The surface that concerns us lies on RsmD, the 16S rRNA (guanine(966)-N(2))-methyltransferase from Desulfobacteraceae, and takes in a beta strand with the helices and loops around it. Its partner was a minibinder of 66 residues. Every effect described here rests on an assessment of a predicted interface, so structures and outcomes alike were computed, not measured.

The target sequence: MRIIAGSLKRRSIKAPSGTDTRPTSDRLRESLFSILGSDRVQGARVLDLFAGTGALGMEALSRGALSAVFVEQHPQALKVLYYNIENLGLEDRSRIIKWNIRKDLRCLRNEAPFDLIFMDPPYGRGLTAITLEHLKKSGLLTSASCIICEHTAEDPLPPEKEGFIREDLRVYGKTLLARLSFLSDKEESH

The starting binder: KPRYRLVINFSGDYVDIVVYDGKSKGPVIHMRFPPDDDDPESPKEILDFFKEEFEDDLDFLKFQLR

Modelled complex:
Amino acid sequence: MRIIAGSLKRRSIKAPSGTDTRPTSDRLRESLFSILGSDRVQGARVLDLFAGTGALGMEALSRGALSAVFVEQHPQALKVLYYNIENLGLEDRSRIIKWNIRKDLRCLRNEAPFDLIFMDPPYGRGLTAITLEHLKKSGLLTSASCIICEHTAEDPLPPEKEGFIREDLRVYGKTLLARLSFLSDKEESH
Amino acid sequence: KPRYRLVINFSGDYVDIVVYDGKSKGPVIHMRFPPDDDDPESPKEILDFFKEEFEDDLDFLKFQLR
């Protein structure tokens, strides 16, 4: 796969050798960044949860994001992620975190809030709602934060009373691409 | 000698590993792990990627931990 736009346009992104990953197509990634618009990406502090190859965070960096934190658990994916960061010269704007997101997000306790969060959890494991709950509890979100959540009907978003408001939804076959905003429990002003 | 300098920092909740290249202006690796990581292969696999480059530098881990 390749970086689509920005300072790293057309640069290659290595994928894990193995057949179990579902590669996000260049077309789906282009559509995702079209939904975001440049205003949400430029200067953003990015969090790429379930990062895989890091394609989403790296695309954001290419398009002018300030920095990206990549969280991934699987050793093969971590190795590929490191290779891609080094190959693209992104080391000084990137941090790699090996972490089991299902357990918690303590790995991010000392991070400043993120402007743009990508999450593409494995399907059918109930990780969408769990991850959003961890984000809510972590203090990593503000009312200006934008969350892009890839999920399926079998792994639904939590009810909006939990503070995650669906601002946009795009459907690509069985894939649901949701853009979410966050309203904290203690925030009563708008 | 050593081209790379490895620094390990403990925070109680996680472990940071930072590798600096003497030829670069900043870190070439910045990674974070849980302190009770059940998967010892992940840090090892990353370090093994640089094993041929770091053979004389493995002792830096001991200096920073002590």
């Amino acid at each position: 796969m390749r970086i689509i736009a920005g300072s790293l346009k057309r640069r290659s992104i290595k994928a894990p050798s193995g057949t179990d990953t579902r590669p996000t197509s260049d077309r789906l990634r282009e559509s995702l960044f079209s939904i975001l618009g440049s205003d949400r990406v430029q200067g953003a502090r990015v969090l790429d949860l379930f990062a895989g190859t890091g394609a989403l965070g790296m695309e954001a960096l290419s398009r002018g994001a300030l920095s990206a934190v990549f969280v991934e658990q699987h050793p093969q994916a971590l190795k590929v992620l490191y290779y891609n960061i080094e190959n693209l010269g992104l080391e000084d704007r990137s941090r790699i975190i090996k972490w089991n997101i299902r357990k918690d997000l303590r790995c991010l306790r000392n991070e400043a809030p993120f402007d743009l969060i990508f999450m593409d959890p494995p399907y059918g494991r109930g990780l969408t709602a769990i991850t959003l709950e961890h984000l809510k509890k972590s203090g990593l979100l503000t009312s200006a934060s934008c969350i892009i959540c890839e999920h399926t009907a079998e792994d639904p978003l939590p009810p909006e009373k939990e503070g995650f408001i669906r601002e946009d939804l795009r459907v690509y076959g069985k894939t649901l691409l949701a853009r979410l905003s966050f309203l904290s429990d203690k925030e009563e002003s708008h | 000698k050593p081209r790379y300098r490895l620094v390990i920092n403990f925070s109680g909740d996680y472990v940071d590993i930072v590798v600096y290249d003497g030829k670069s202006k900043g870190p070439v690796i910045h990674m974070r792990f849980p302190p009770d990581d059940d998967d010892p292969e992940s840090p090892k696999e990353i370090l093994d990627f640089f094993k041929e480059e770091f053979e004389d530098d493995l002792d830096f881990l001991k200096f920073q931990l002590r």

Each variant was made by editing the best binder so far, which I will call the current lead. At first that was the starting design, which could not be placed on the target with confidence.

In silico, aspartate 13 to threonine, in a loop, together with phenylalanine 33 to arginine, in the third strand, lowered the expected affinity. Neither the lead nor the variant had a reliable placement, so no contacts could explain the drop.

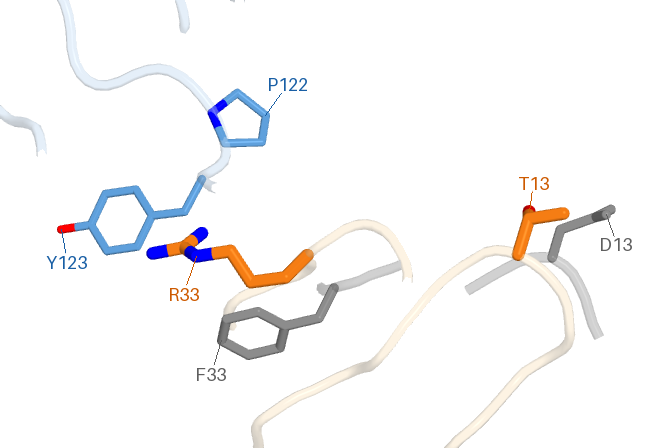
Aspartate 13 to threonine and phenylalanine 33 to arginine near the target's Pro122 and Tyr123, with the old binder laid onto the new pose, old side chains gray, new ones orange and target residues blue. Dashes in these pictures mark polar contacts in a single prediction; the text counts only contacts that most of the models share.

For aspartate 39 to asparagine, in a loop, with phenylalanine 50 to tryptophan, in the first helix, the predicted verdict was that binding worsened. One edit removed a charge and the other enlarged a ring, but the binder's position remained uncertain.

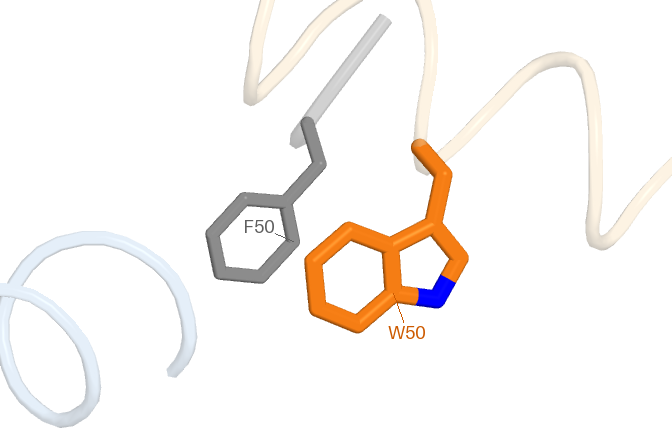
Phenylalanine 50 to tryptophan, with the old binder laid onto the new pose and no target residue close enough to draw.

Next to be assessed was tyrosine 14 to asparagine, in the second strand, and its modelled binding was weaker than the current lead's. A small amide replaced an aromatic ring, again without a trustworthy complex to interpret.

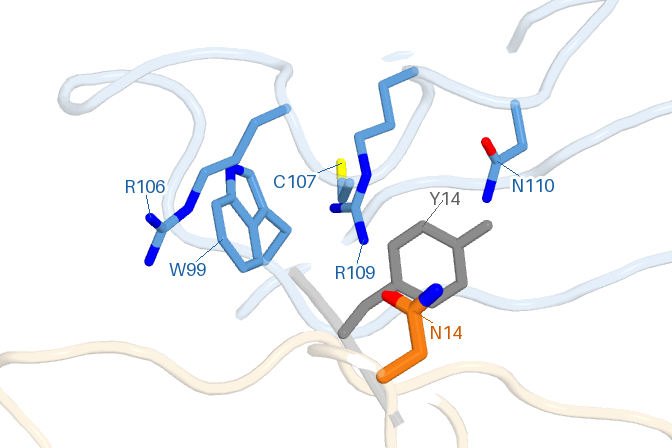
Tyrosine 14 to asparagine, with the target's Trp99, Arg106, Cys107, Arg109 and Asn110.

As for proline 34 to glutamate, in the third strand, the binder was predicted to bind worse. Exchanging a rigid ring for a flexible acid left the placement unresolved.

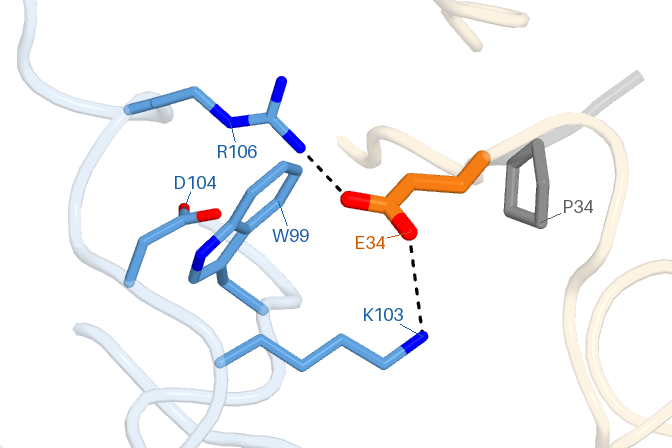
Proline 34 to glutamate near the target's Trp99, Lys103 and Arg106, with the old binder laid onto the new pose.

In silico, tyrosine 14 to aspartate lowered the expected affinity. Like asparagine, it gave up the ring, and it yielded no dependable contacts. The starting design remained the lead.

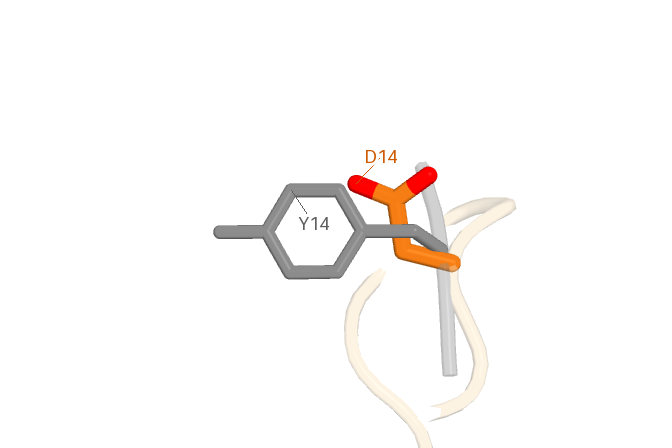
Tyrosine 14 to aspartate, with the old binder laid onto the new pose and no target residue within drawing range.

For proline 27 to lysine, in a loop, with histidine 30 to aspartate, in the third strand, the computed verdict was improved binding. Now there was a credible complex. The binder's Lys27 made a backbone hydrogen bond to the target's Asp92. Its Asp30 lay against the target's Arg95, formed a salt bridge with it, and paired backbone to backbone with Ile96. Strand pairing supported by opposite charges plausibly fixed the binder in place, though neither edit was tested alone. Both were carried forward.

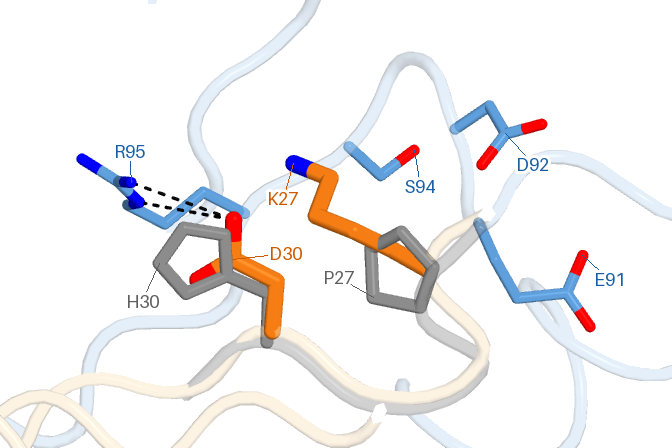
Histidine 30 to aspartate and proline 27 to lysine, with the target's Glu91, Asp92, Ser94 and Arg95.

The variant with arginine 32 to lysine, in the third strand, had predicted binding far weaker than the current lead's. Arg32 had rested against the target's Arg95, despite their like charges, and against Ile97 and Cys107. It had paired with the backbone of Ile96 and Lys98, hydrogen bonded to the backbone of Cys107, and formed a salt bridge with Glu111. Lysine kept the charge, yet the placement became unreliable, suggesting that arginine's reach and broad hydrogen-bonding tip mattered.

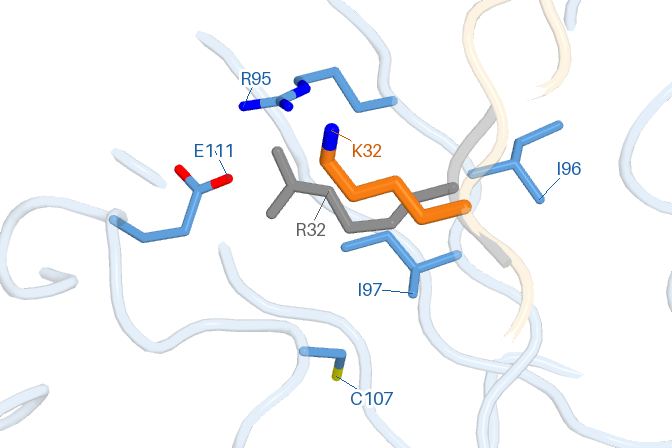
Arginine 32 to lysine, with the target's Arg95, Ile96, Ile97, Cys107 and Glu111.

As for valine 28 to lysine, in the same strand, the binder was expected to bind better. Valine had only grazed the target's Tyr82 and Glu91, whereas lysine reached Glu86 and formed a salt bridge. The binder's Lys27 also settled against the target's Asp92. A long, positive side chain seemed to suit this acidic patch, and the variant became the lead.

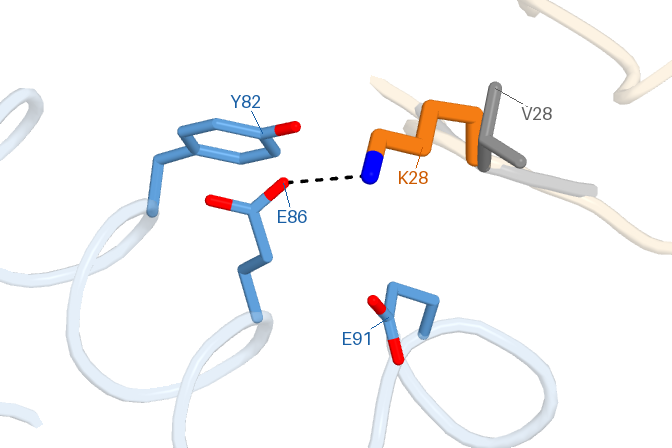
Valine 28 to lysine, with the target's Tyr82, Glu86 and Glu91.

In silico, arginine 32 to glutamine sharply lowered the expected affinity. Arginine's network, spanning the target's strand, Cys107 and Glu111, gave way to an uncertain placement. Taken with the lysine result, this suggested that neither charge alone nor a neutral hydrogen-bonding group was enough.

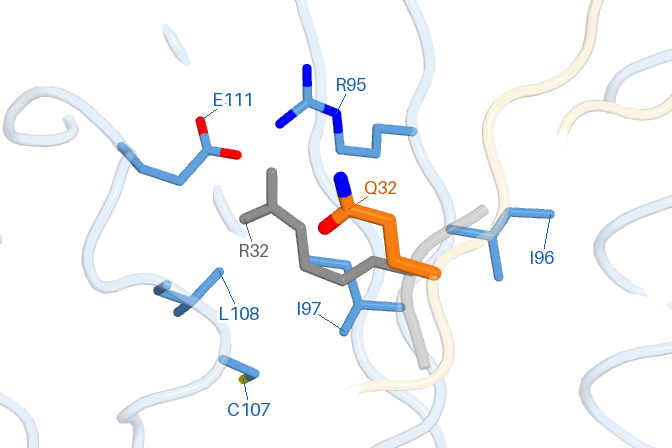
Arginine 32 to glutamine, with the target's Arg95, Ile97, Cys107 and Glu111.

For proline 34 to valine with aspartate 39 to valine, the predicted verdict was much worse binding. Pro34 had lain against the target's Trp99, and Asp39 had formed a salt bridge with its Lys98. The variant could no longer be positioned reliably. Either loss might have contributed, and the pair could not separate them.

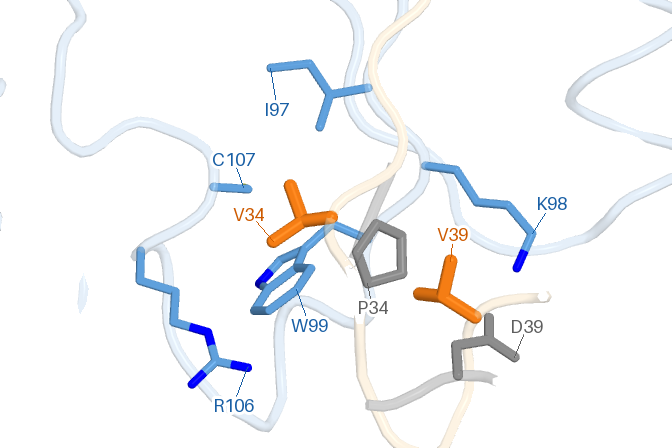
Proline 34 to valine and aspartate 39 to valine, with the target's Lys98, Trp99 and Arg106.

Then came isoleucine 29 to alanine, in the third strand, with proline 35 to leucine, in the following loop, and modelled binding was stronger than the current lead's. Both positions actually lost contact. Ala29 only brushed the target's Tyr82, where isoleucine had packed, and Leu35 gave up proline's faint touch on Trp99. However, the binder's Lys28 gained a salt bridge with the target's Glu91, and its Pro34 came to rest on Lys98. Perhaps the strand was able to seat differently. Both edits were kept.

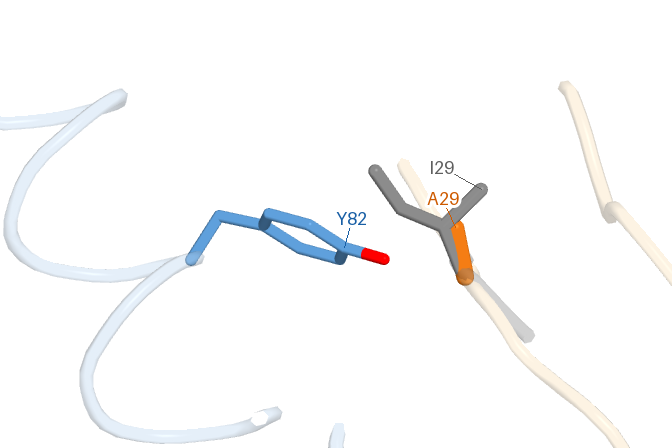
Isoleucine 29 to alanine, with the target's Tyr82.

As for arginine 3 to lysine, in a loop, with serine 11 to tyrosine, in the first strand, the binder was predicted to bind about as well as before. Position 3 stayed out of steady contact. Ser11 had skimmed the target's Asn110, while Tyr11 made a backbone hydrogen bond to Arg109. The binder's Tyr14 gained packing on the target's Trp99, but its Lys28 lost the bridge to Glu86. These shifts may have cancelled out, and the lead stood.

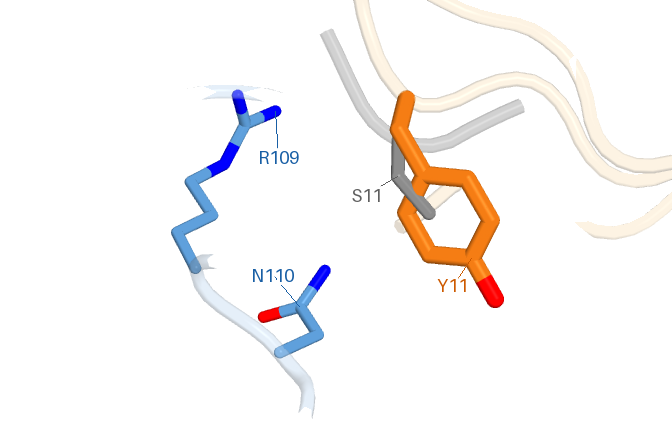
Serine 11 to tyrosine, with the target's Arg109 and Asn110.

In silico, phenylalanine 33 to leucine with glutamate 45 to lysine, in the first helix, greatly lowered the expected affinity. Leucine still leaned on the target's Lys98, as phenylalanine had, but Glu45's salt bridge to that lysine vanished. The binder's Lys28 and Phe49 also lost contacts with the target's Tyr82. Reversing a charge beside Lys98 was a plausible cause, although it was not isolated.

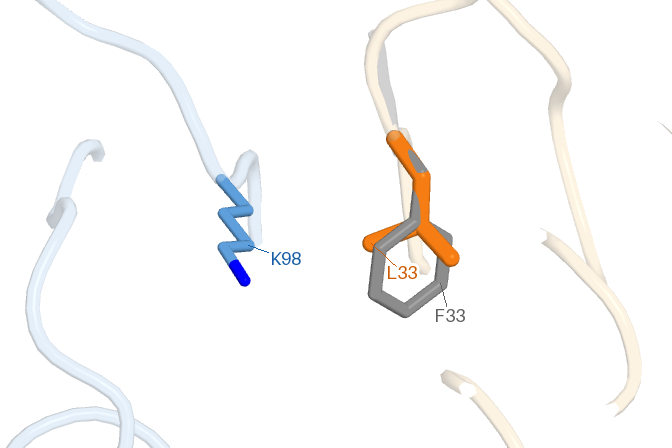
Phenylalanine 33 to leucine, with the target's Lys98.

For isoleucine 46 to phenylalanine, in the same helix, the computed verdict was steady binding. Neither side chain had a lasting contact with the target. The binder's Ser42 gained a hydrogen bond to the target's Lys98, while its Glu52 lost a salt bridge with Lys79 and its Glu53 lost packing on Tyr82. The edit was not kept.

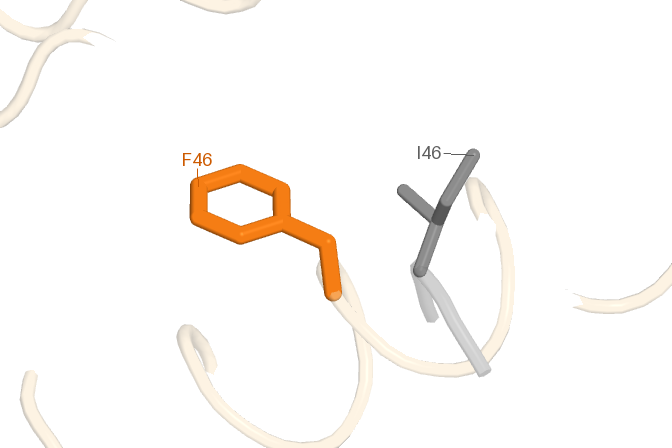
Isoleucine 46 to phenylalanine, with no target residue near enough to show.

The variant with serine 11 to valine and aspartate 16 to glycine, in the second strand, had predicted binding on par with the current lead's. Val11 grazed the target's Arg109 as well as Asn110, and glycine dropped aspartate's slight contact with Arg95. The binder's Tyr14 traded its hydrogen bond to the target's Asn110 for packing on Trp99. Both edited positions appeared peripheral, and the lead was unchanged.

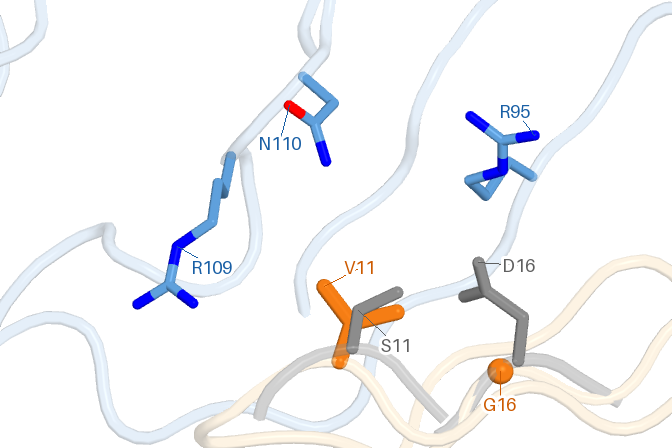
Serine 11 to valine and aspartate 16 to glycine, with the target's Arg95, Arg109 and Asn110.

As for tyrosine 14 to glutamate with glutamate 45 to tyrosine, the binder was expected to bind far worse. Tyr14 had lain on the target's Cys107 and hydrogen bonded to Asn110, while Glu45 had bridged to Lys98. With both replaced, the complex became uncertain. This fitted the earlier setbacks at both positions, without showing which mattered more.

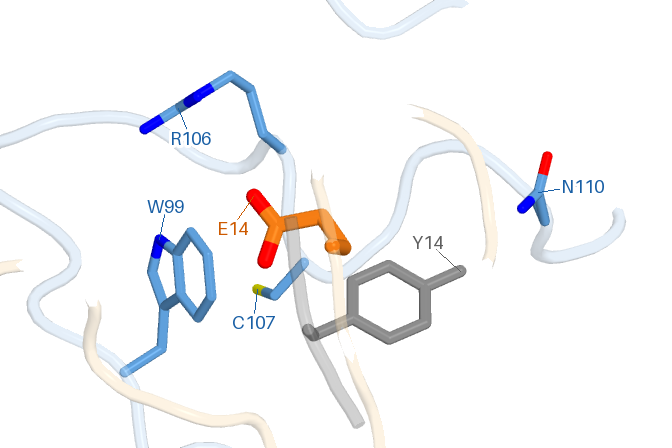
Tyrosine 14 to glutamate near the target's Trp99, Arg106, Cys107 and Asn110, with the variant laid onto the earlier design's pose.

In silico, aspartate 39 to serine raised the expected affinity. In this lead Asp39 no longer had a steady target contact, and serine made none either. Instead, the binder's Asp36 and Glu41 gained salt bridges with the target's Arg106 and Lys98, respectively. Its Tyr14 gained packing on Trp99, while its Lys28 lost the bridge to Glu86. The benefit seemed indirect, perhaps a rearrangement of the acidic loop, and the edit was kept.

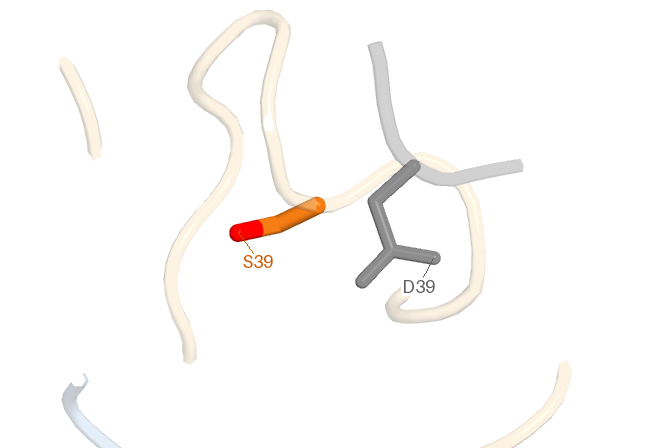
Aspartate 39 to serine, with no target residue close enough to draw.

That variant was the best overall, with a confidently modelled interface and predicted binding far better than the start's. It carried Lys27, Lys28, Ala29, Asp30, Leu35 and Ser39.

The final binder: KPRYRLVINFSGDYVDIVVYDGKSKGKKADMRFPLDDDSPESPKEILDFFKEEFEDDLDFLKFQLR

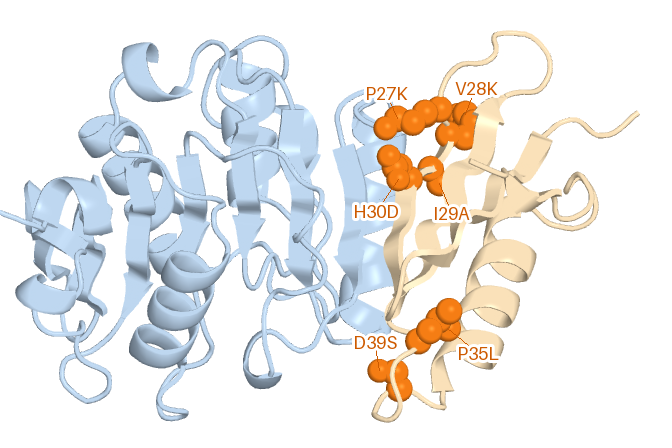
The whole final complex, with the target pale blue, the binder pale orange and side chains that differ from the start as orange spheres.

So what did this target want? The predictions favored a binder strand paired with the target's Ile96 and Lys98, carrying aspartate at position 30 to meet Arg95 and, most clearly, arginine at 32 to reach Cys107 and Glu111. They favored lysine at binder positions 27 and 28, facing the target's acidic patch around Glu91 and Asp92. Acids at binder positions 13, 36, 38, 41, 45 and 52 answered the target's Lys79, Lys98, Lys103 and Arg106, though none was tested alone. Rings supplied packing, with the binder's Tyr14 and Pro34 on the target's Trp99, Phe33 on Lys98, and Phe49 on Lys79 and Tyr82.

The predictions argued against replacing the binder's Arg32, even with lysine, and against trading Tyr14 for an acid or a small amide. Variants that removed Pro34 or Glu45 also fared worse, though mostly alongside other edits. Positions 3, 11, 16 and 46 tolerated the changes tried, while the gain from serine at 39 suggested that a residue need not touch this target to help the predicted fit.